Biochemist: How does a binder cover a helical surface where leucine, isoleucine and methionine lie among charged side chains that prefer water? Our target is a DUF3368 domain-containing protein from Chloroflexota.

Target: MIVSGYVANSSALIVYGRIGQMGLLRAVLGRVYIPPAVRREVFGDDVPPEWIKERALTQPLASRILVSRLGPGESEAIALAMEIGGTWLILDDLAARRLAESLGIPLLGSLGLLLKAKDQGLITSVAPLMEAMRCEEFRISDEVFTGILAAAGEI

Starting 71-residue minibinder: EVTLKSAENLYKIFKVVMETSDDLDELRNTYREMREFYDEFVKREFPEYSDSFKFLIQRFEKKIEERRRRR

Predicted starting complex, target first:
Amino acid sequence: MIVSGYVANSSALIVYGRIGQMGLLRAVLGRVYIPPAVRREVFGDDVPPEWIKERALTQPLASRILVSRLGPGESEAIALAMEIGGTWLILDDLAARRLAESLGIPLLGSLGLLLKAKDQGLITSVAPLMEAMRCEEFRISDEVFTGILAAAGEI
Amino acid sequence: EVTLKSAENLYKIFKVVMETSDDLDELRNTYREMREFYDEFVKREFPEYSDSFKFLIQRFEKKIEERRRRR
């Protein structure tokens, strides 16, 4: 079973950028695809790093349907993941994740990426990175925080 | 662009909205888009999927009517 890539919504790119860990994100994911709405939300007029590739949607009807429930970045990210096929989709929003799960799209969240990074030996601890994320307005409940620490073997 | 892959992806999206939505406006808007897509493309270009789309259309119509009557 070969994973052919990753499609990302804005939240992970924003939070990893805010905590200065885009290098870690690159190391975990390699090449990442983003739809136009995510490109606009995260980078505006700036040029994305070369490992983040923008891909236009070929069938915009899919994302137009999804925006009735989700934000434009999330809607386009789900649609793009379906067009490429065989990708993981990086999403944090609960409603967006539930919809993507119903569509059969494999998912990762910003915190799950920390676990993946530790498992790959790229970091020694998830705790300080989660604290940095909290300081940058990424919501992590005490329950989720503790659960991620337990999953990482740090408690 | 309408390809087999995109028609299959749209079918899945229409189905998930029908199955998970409790919002009459979302249901009506999605139904309108689905009818247009079926009438303009699926019926002619992908006739082997016509029955699947017709069945989903009927499910939408039933759910919309049930939600309207409860109001």

Structural biologist: Each complex is a computed model, so structures and binding outcomes alike are predictions, not measurements.

Biochemist: Each mutant is made from the baseline, the best design so far. What about V to M at position 17 with E to L at position 33?

Structural biologist: The modelled interface improves, and this becomes the baseline. On helix 1, V17 only grazes the target, whereas M17 rests against target I65, R69 and L99. On helix 2, L33 keeps target L61 and adds R64 and I65. Greater nonpolar coverage probably helps, though neither substitution is isolated.

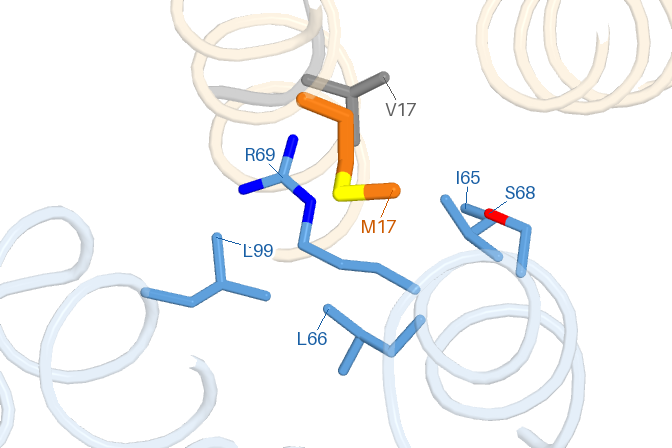
V to M at position 17 near target I65, R69 and L99, with the old side chain gray, the new orange and target residues blue. The close-ups each come from a single predicted structure, whose polar contacts are dashed; the text counts only contacts that most of the models share.

Biochemist: S to T at position 6, with K to I at position 12?

Structural biologist: The score is essentially unchanged, so the baseline stays. Binder position 6 still meets target Q59, and I12, like lysine, only brushes target M82 and L103.

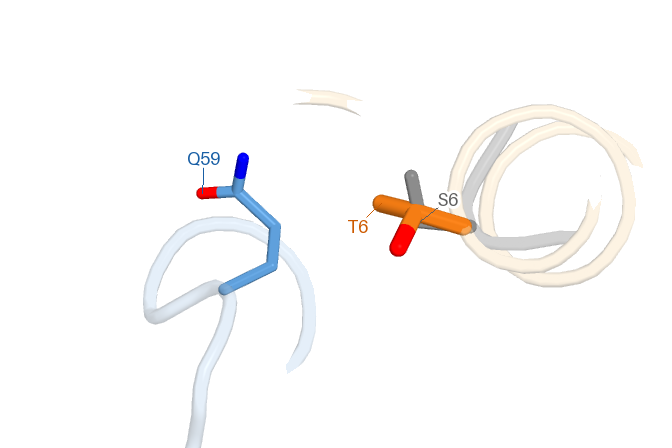
S to T at position 6 beside target Q59.

Biochemist: N to Y at position 9, and L to V at position 10?

Structural biologist: Predicted binding is similar, and neither is kept. Binder Y9 trades a hydrogen bond to the target's M82 backbone for one to E83, while the smaller V10 loses target A62. Gains and losses may cancel.

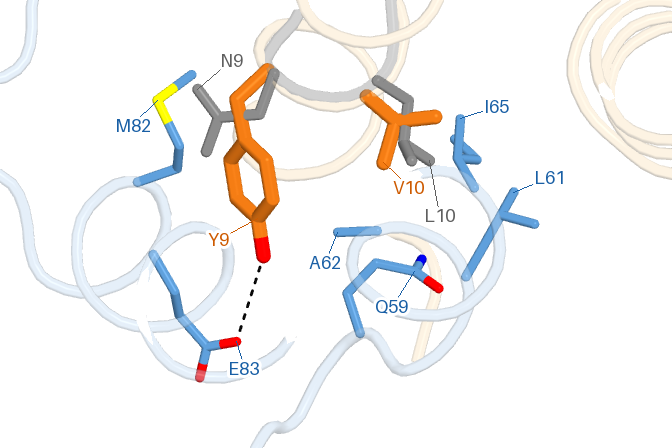
N to Y at position 9 and L to V at position 10, near target Q59, A62, M82 and E83.

Biochemist: T to Q at position 20, plus T to L at position 30?

Structural biologist: That mutant is inferior by the score. Binder Q20 keeps its hydrogen bond to target R69 and adds one to S102, but L30 remains peripheral and binder L33 loses target R64. An exposed hydrogen bond may earn little because water competes for it.

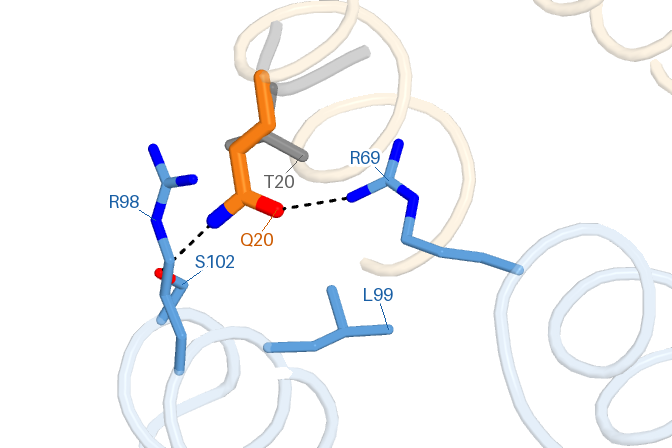
T to Q at position 20 near target R69 and S102.

Biochemist: What follows from M to L at position 17 and F to Q at position 37?

Structural biologist: It is expected to be a much weaker binder. Leucine scarcely reaches target I65, R69 and L99, which the longer methionine covers. Glutamine still meets target L61, but offers a polar amide instead of a ring. Either loss could matter.

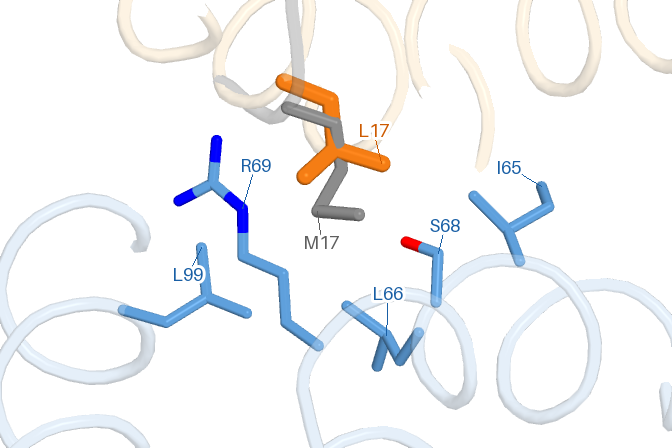
M to L at position 17 near target I65, R69 and L99.

Biochemist: E to H at position 1, with Q to K at position 58?

Structural biologist: The score holds level, and neither is adopted. The binder's first residue loses backbone hydrogen bonds to target T58 and Q59, suggesting these are dispensable. Binder position 58, on helix 3, makes no lasting contact either way.

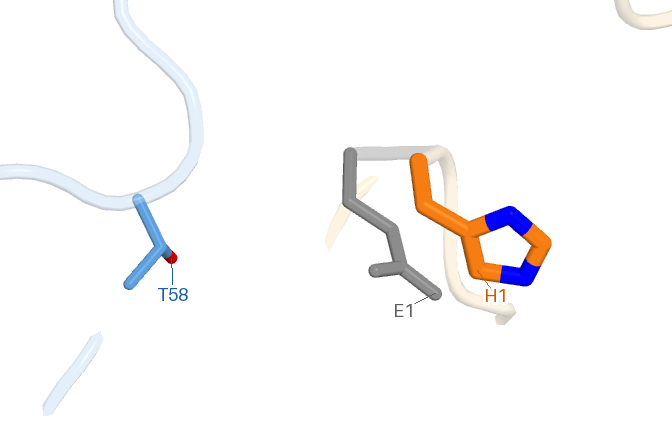
E to H at position 1 beside target T58.

Biochemist: N to D at position 29, and F to Y at position 37?

Structural biologist: Expected binding is about the same, leaving the baseline in place. Binder position 29 loses only glancing contact with target R64 and S68. Tyrosine preserves an aromatic ring against target L61.

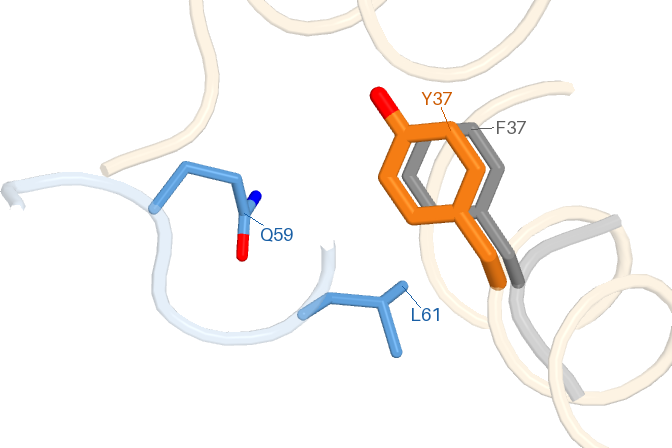
F to Y at position 37 near target Q59 and L61.

Biochemist: And I to E at position 13, again with N to D at position 29?

Structural biologist: This is far inferior by the score, with no reliable bound arrangement. Binder I13 normally nestles among target A62, I65, L66, M82 and L103. Since D29 is tolerated in the previous mutant, the likely cause is the cost of burying a charge there.

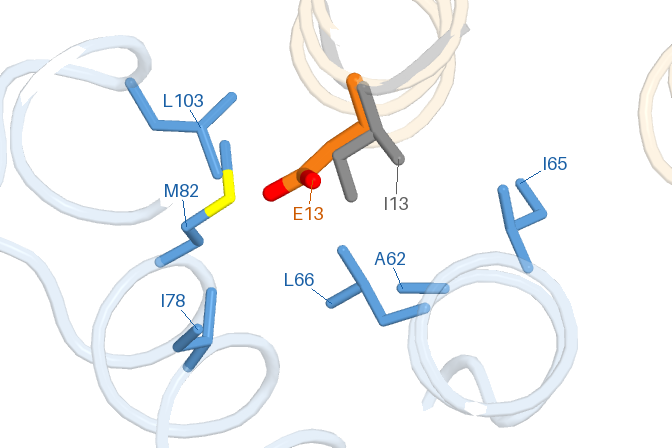
I to E at position 13, overlaid on the baseline's pose, among target A62, I65, L66, M82 and L103.

Biochemist: F to Y at position 14, with S to V at position 21?

Structural biologist: The modelled interface deteriorates sharply. Binder Y14 retains target I65, and V21, in a loop, now leans on target R69. However, binder M17 loses target L99 and binder L33 loses target R64, so added bulk may disturb neighbouring packing.

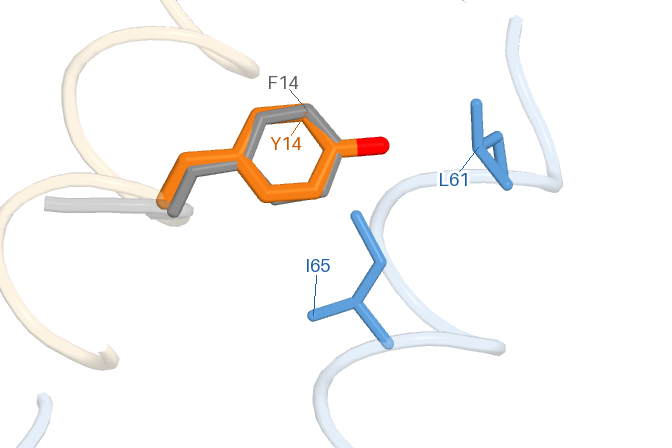
F to Y at position 14 near target L61 and I65.

Biochemist: K to H at position 12, and F to E at position 14?

Structural biologist: A weaker binder is expected. Binder H12 settles against target M82 and L103 and hydrogen-bonds to the latter's backbone. But E14 puts a carboxylate against the target's nonpolar I65, which plausibly outweighs those gains.

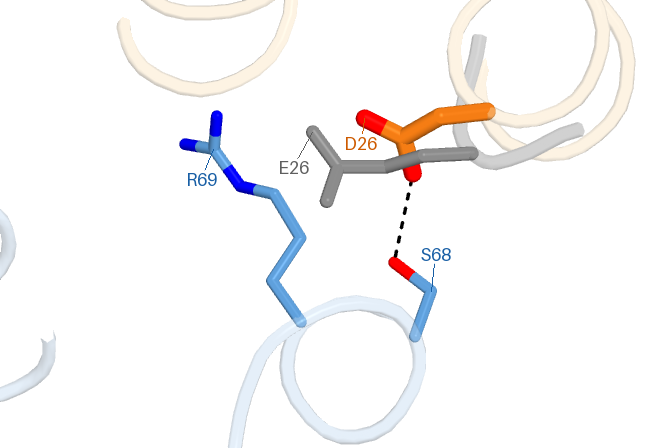
E to D at position 26 near target S68 and R69, from the mutant that also carries T to D at position 20.



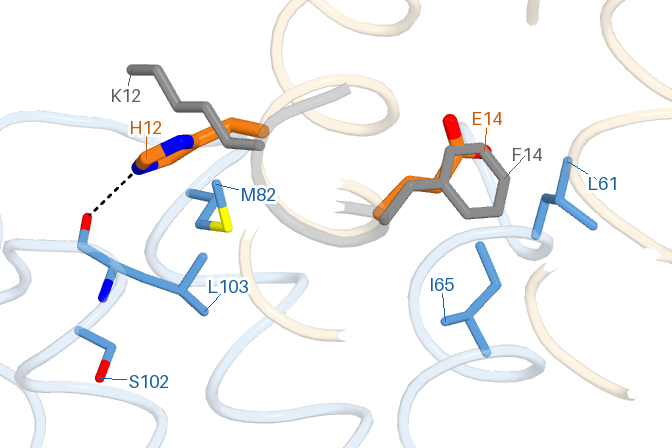
K to H at position 12 and F to E at position 14, near target I65, M82 and L103.

Biochemist: Just before that mutant comes T to D at position 20 with E to D at position 26. How does it fare?

Structural biologist: It is markedly inferior by the score. Binder position 20 switches its hydrogen bond from target R69 to S102. The shorter D26 bonds to target S68 but loses the salt bridge to R69. Depriving that arginine of both partners is a likely cause.

Biochemist: K to N at position 5, with S to Q at position 21?

Structural biologist: The modelled interface deteriorates greatly. Both binder positions only skim the target before and after, so their own contacts don't explain it. Elsewhere, binder M17, E26 and L33 lose packing against target L99, R69 and R64, respectively.

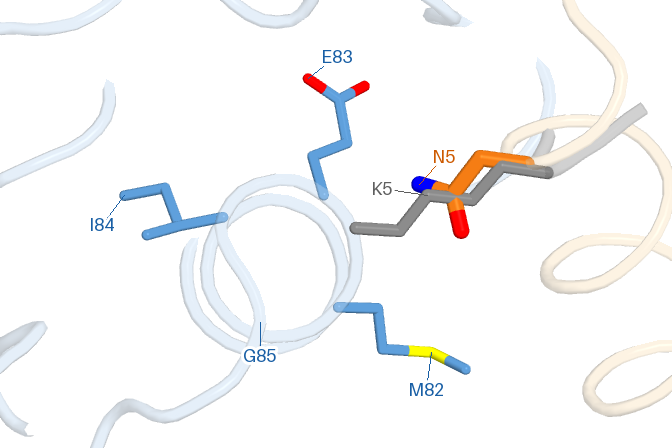
K to N at position 5 near target M82 and E83.

Biochemist: What if K to N at position 5 accompanies L to I at position 10?

Structural biologist: The score hardly moves, and the baseline stands. Binder I10 keeps target Q59, L61 and A62 and adds I65, while N5 has no steady contact. This points to Q21 as the previous mutant's likelier problem.

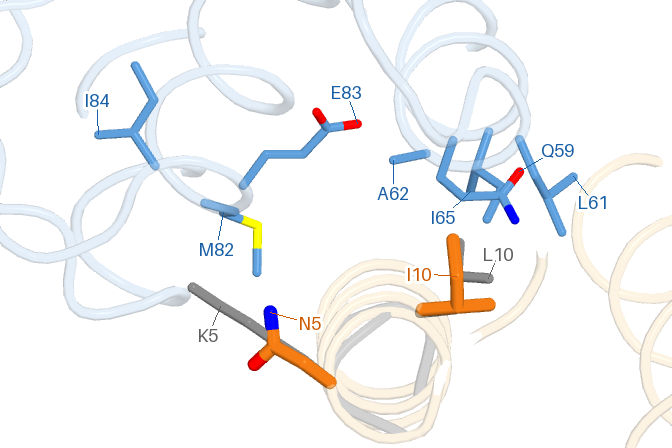
L to I at position 10 and K to N at position 5, near target L61, A62, I65 and M82.

Biochemist: K to P at position 5, and M to F at position 17?

Structural biologist: It is expected to be a weaker binder. Binder F17 adds target L66, but binder L33 loses target R64 and I65. The rigid ring may crowd its neighbours, or proline may strain helix 1.

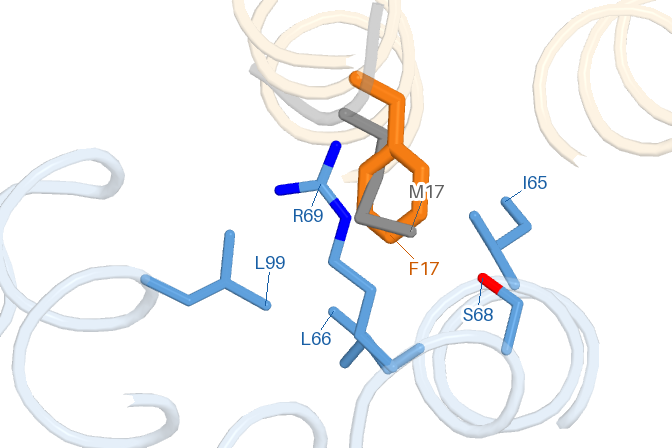
M to F at position 17 near target I65, L66, R69 and L99.

Biochemist: N to L at position 9, with T to V at position 30?

Structural biologist: This mutant is superior by the score and becomes the baseline. Binder L9 gives up the hydrogen bond to the target's M82 backbone but lies against M82 and E83. Binder V30, with a methyl replacing threonine's hydroxyl, closes onto target I65. Both plausibly extend the nonpolar interface.

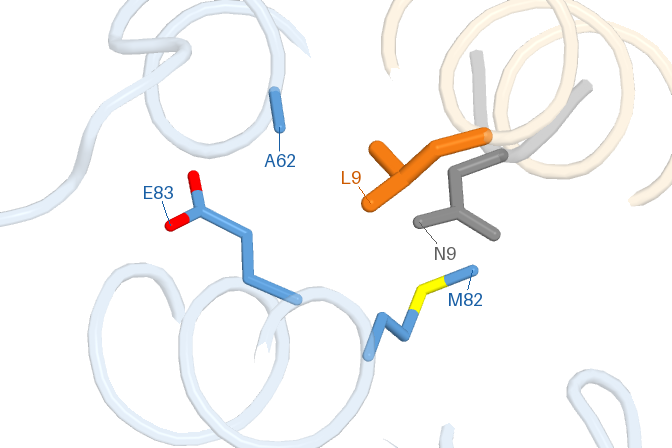
N to L at position 9 near target A62, M82 and E83.

Biochemist: L to V at position 9, and L to N at position 33?

Structural biologist: The modelled interface deteriorates. The shorter V9 keeps target M82 but loses E83, and polar N33 loses target R64 and barely reaches L61 and I65. Reduced coverage at either position could be responsible.

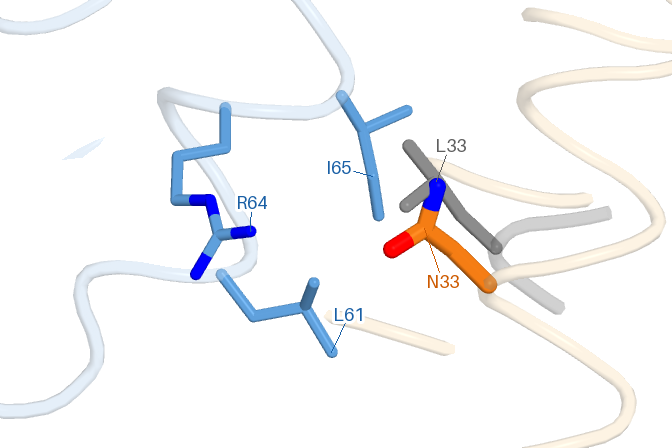
L to N at position 33 near target L61, R64 and I65.

Biochemist: Which design is best overall?

Structural biologist: The one carrying L9, M17, V30 and L33, expected to be a much stronger binder than the start: EVTLKSAELLYKIFKVMMETSDDLDELRNVYRLMREFYDEFVKREFPEYSDSFKFLIQRFEKKIEERRRRR

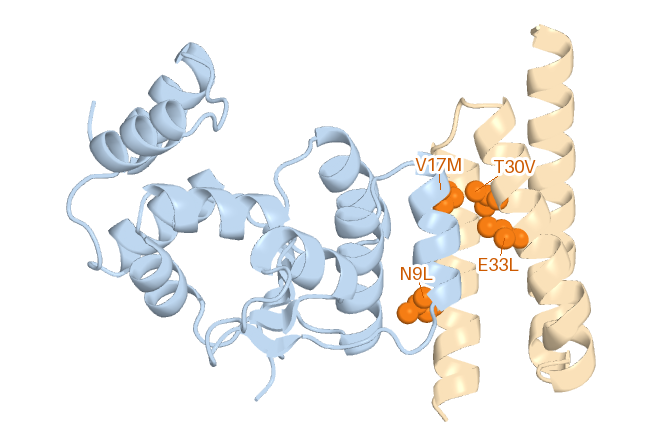
The final complex, with the target pale blue, the binder pale orange and side chains that differ from the start as orange spheres.

Biochemist: So what does this target want?

Structural biologist: The predictions favor a continuous nonpolar face across two binder helices. On helix 1, that means I13 at the centre, long, flexible M17 reaching target L99, leucine at 9 against target M82, an aliphatic residue at 10 and phenylalanine at 14. On helix 2, V30, L33 and an aromatic ring at 37 cover target L61 and I65. At the rim, binder T20 and E26 supply polar partners for target R69.

They disfavor charge at binder positions 13 and 14, polar amides at 33 and 37, aspartates at 20 and 26, and larger residues at 21, though each is an inference from paired substitutions.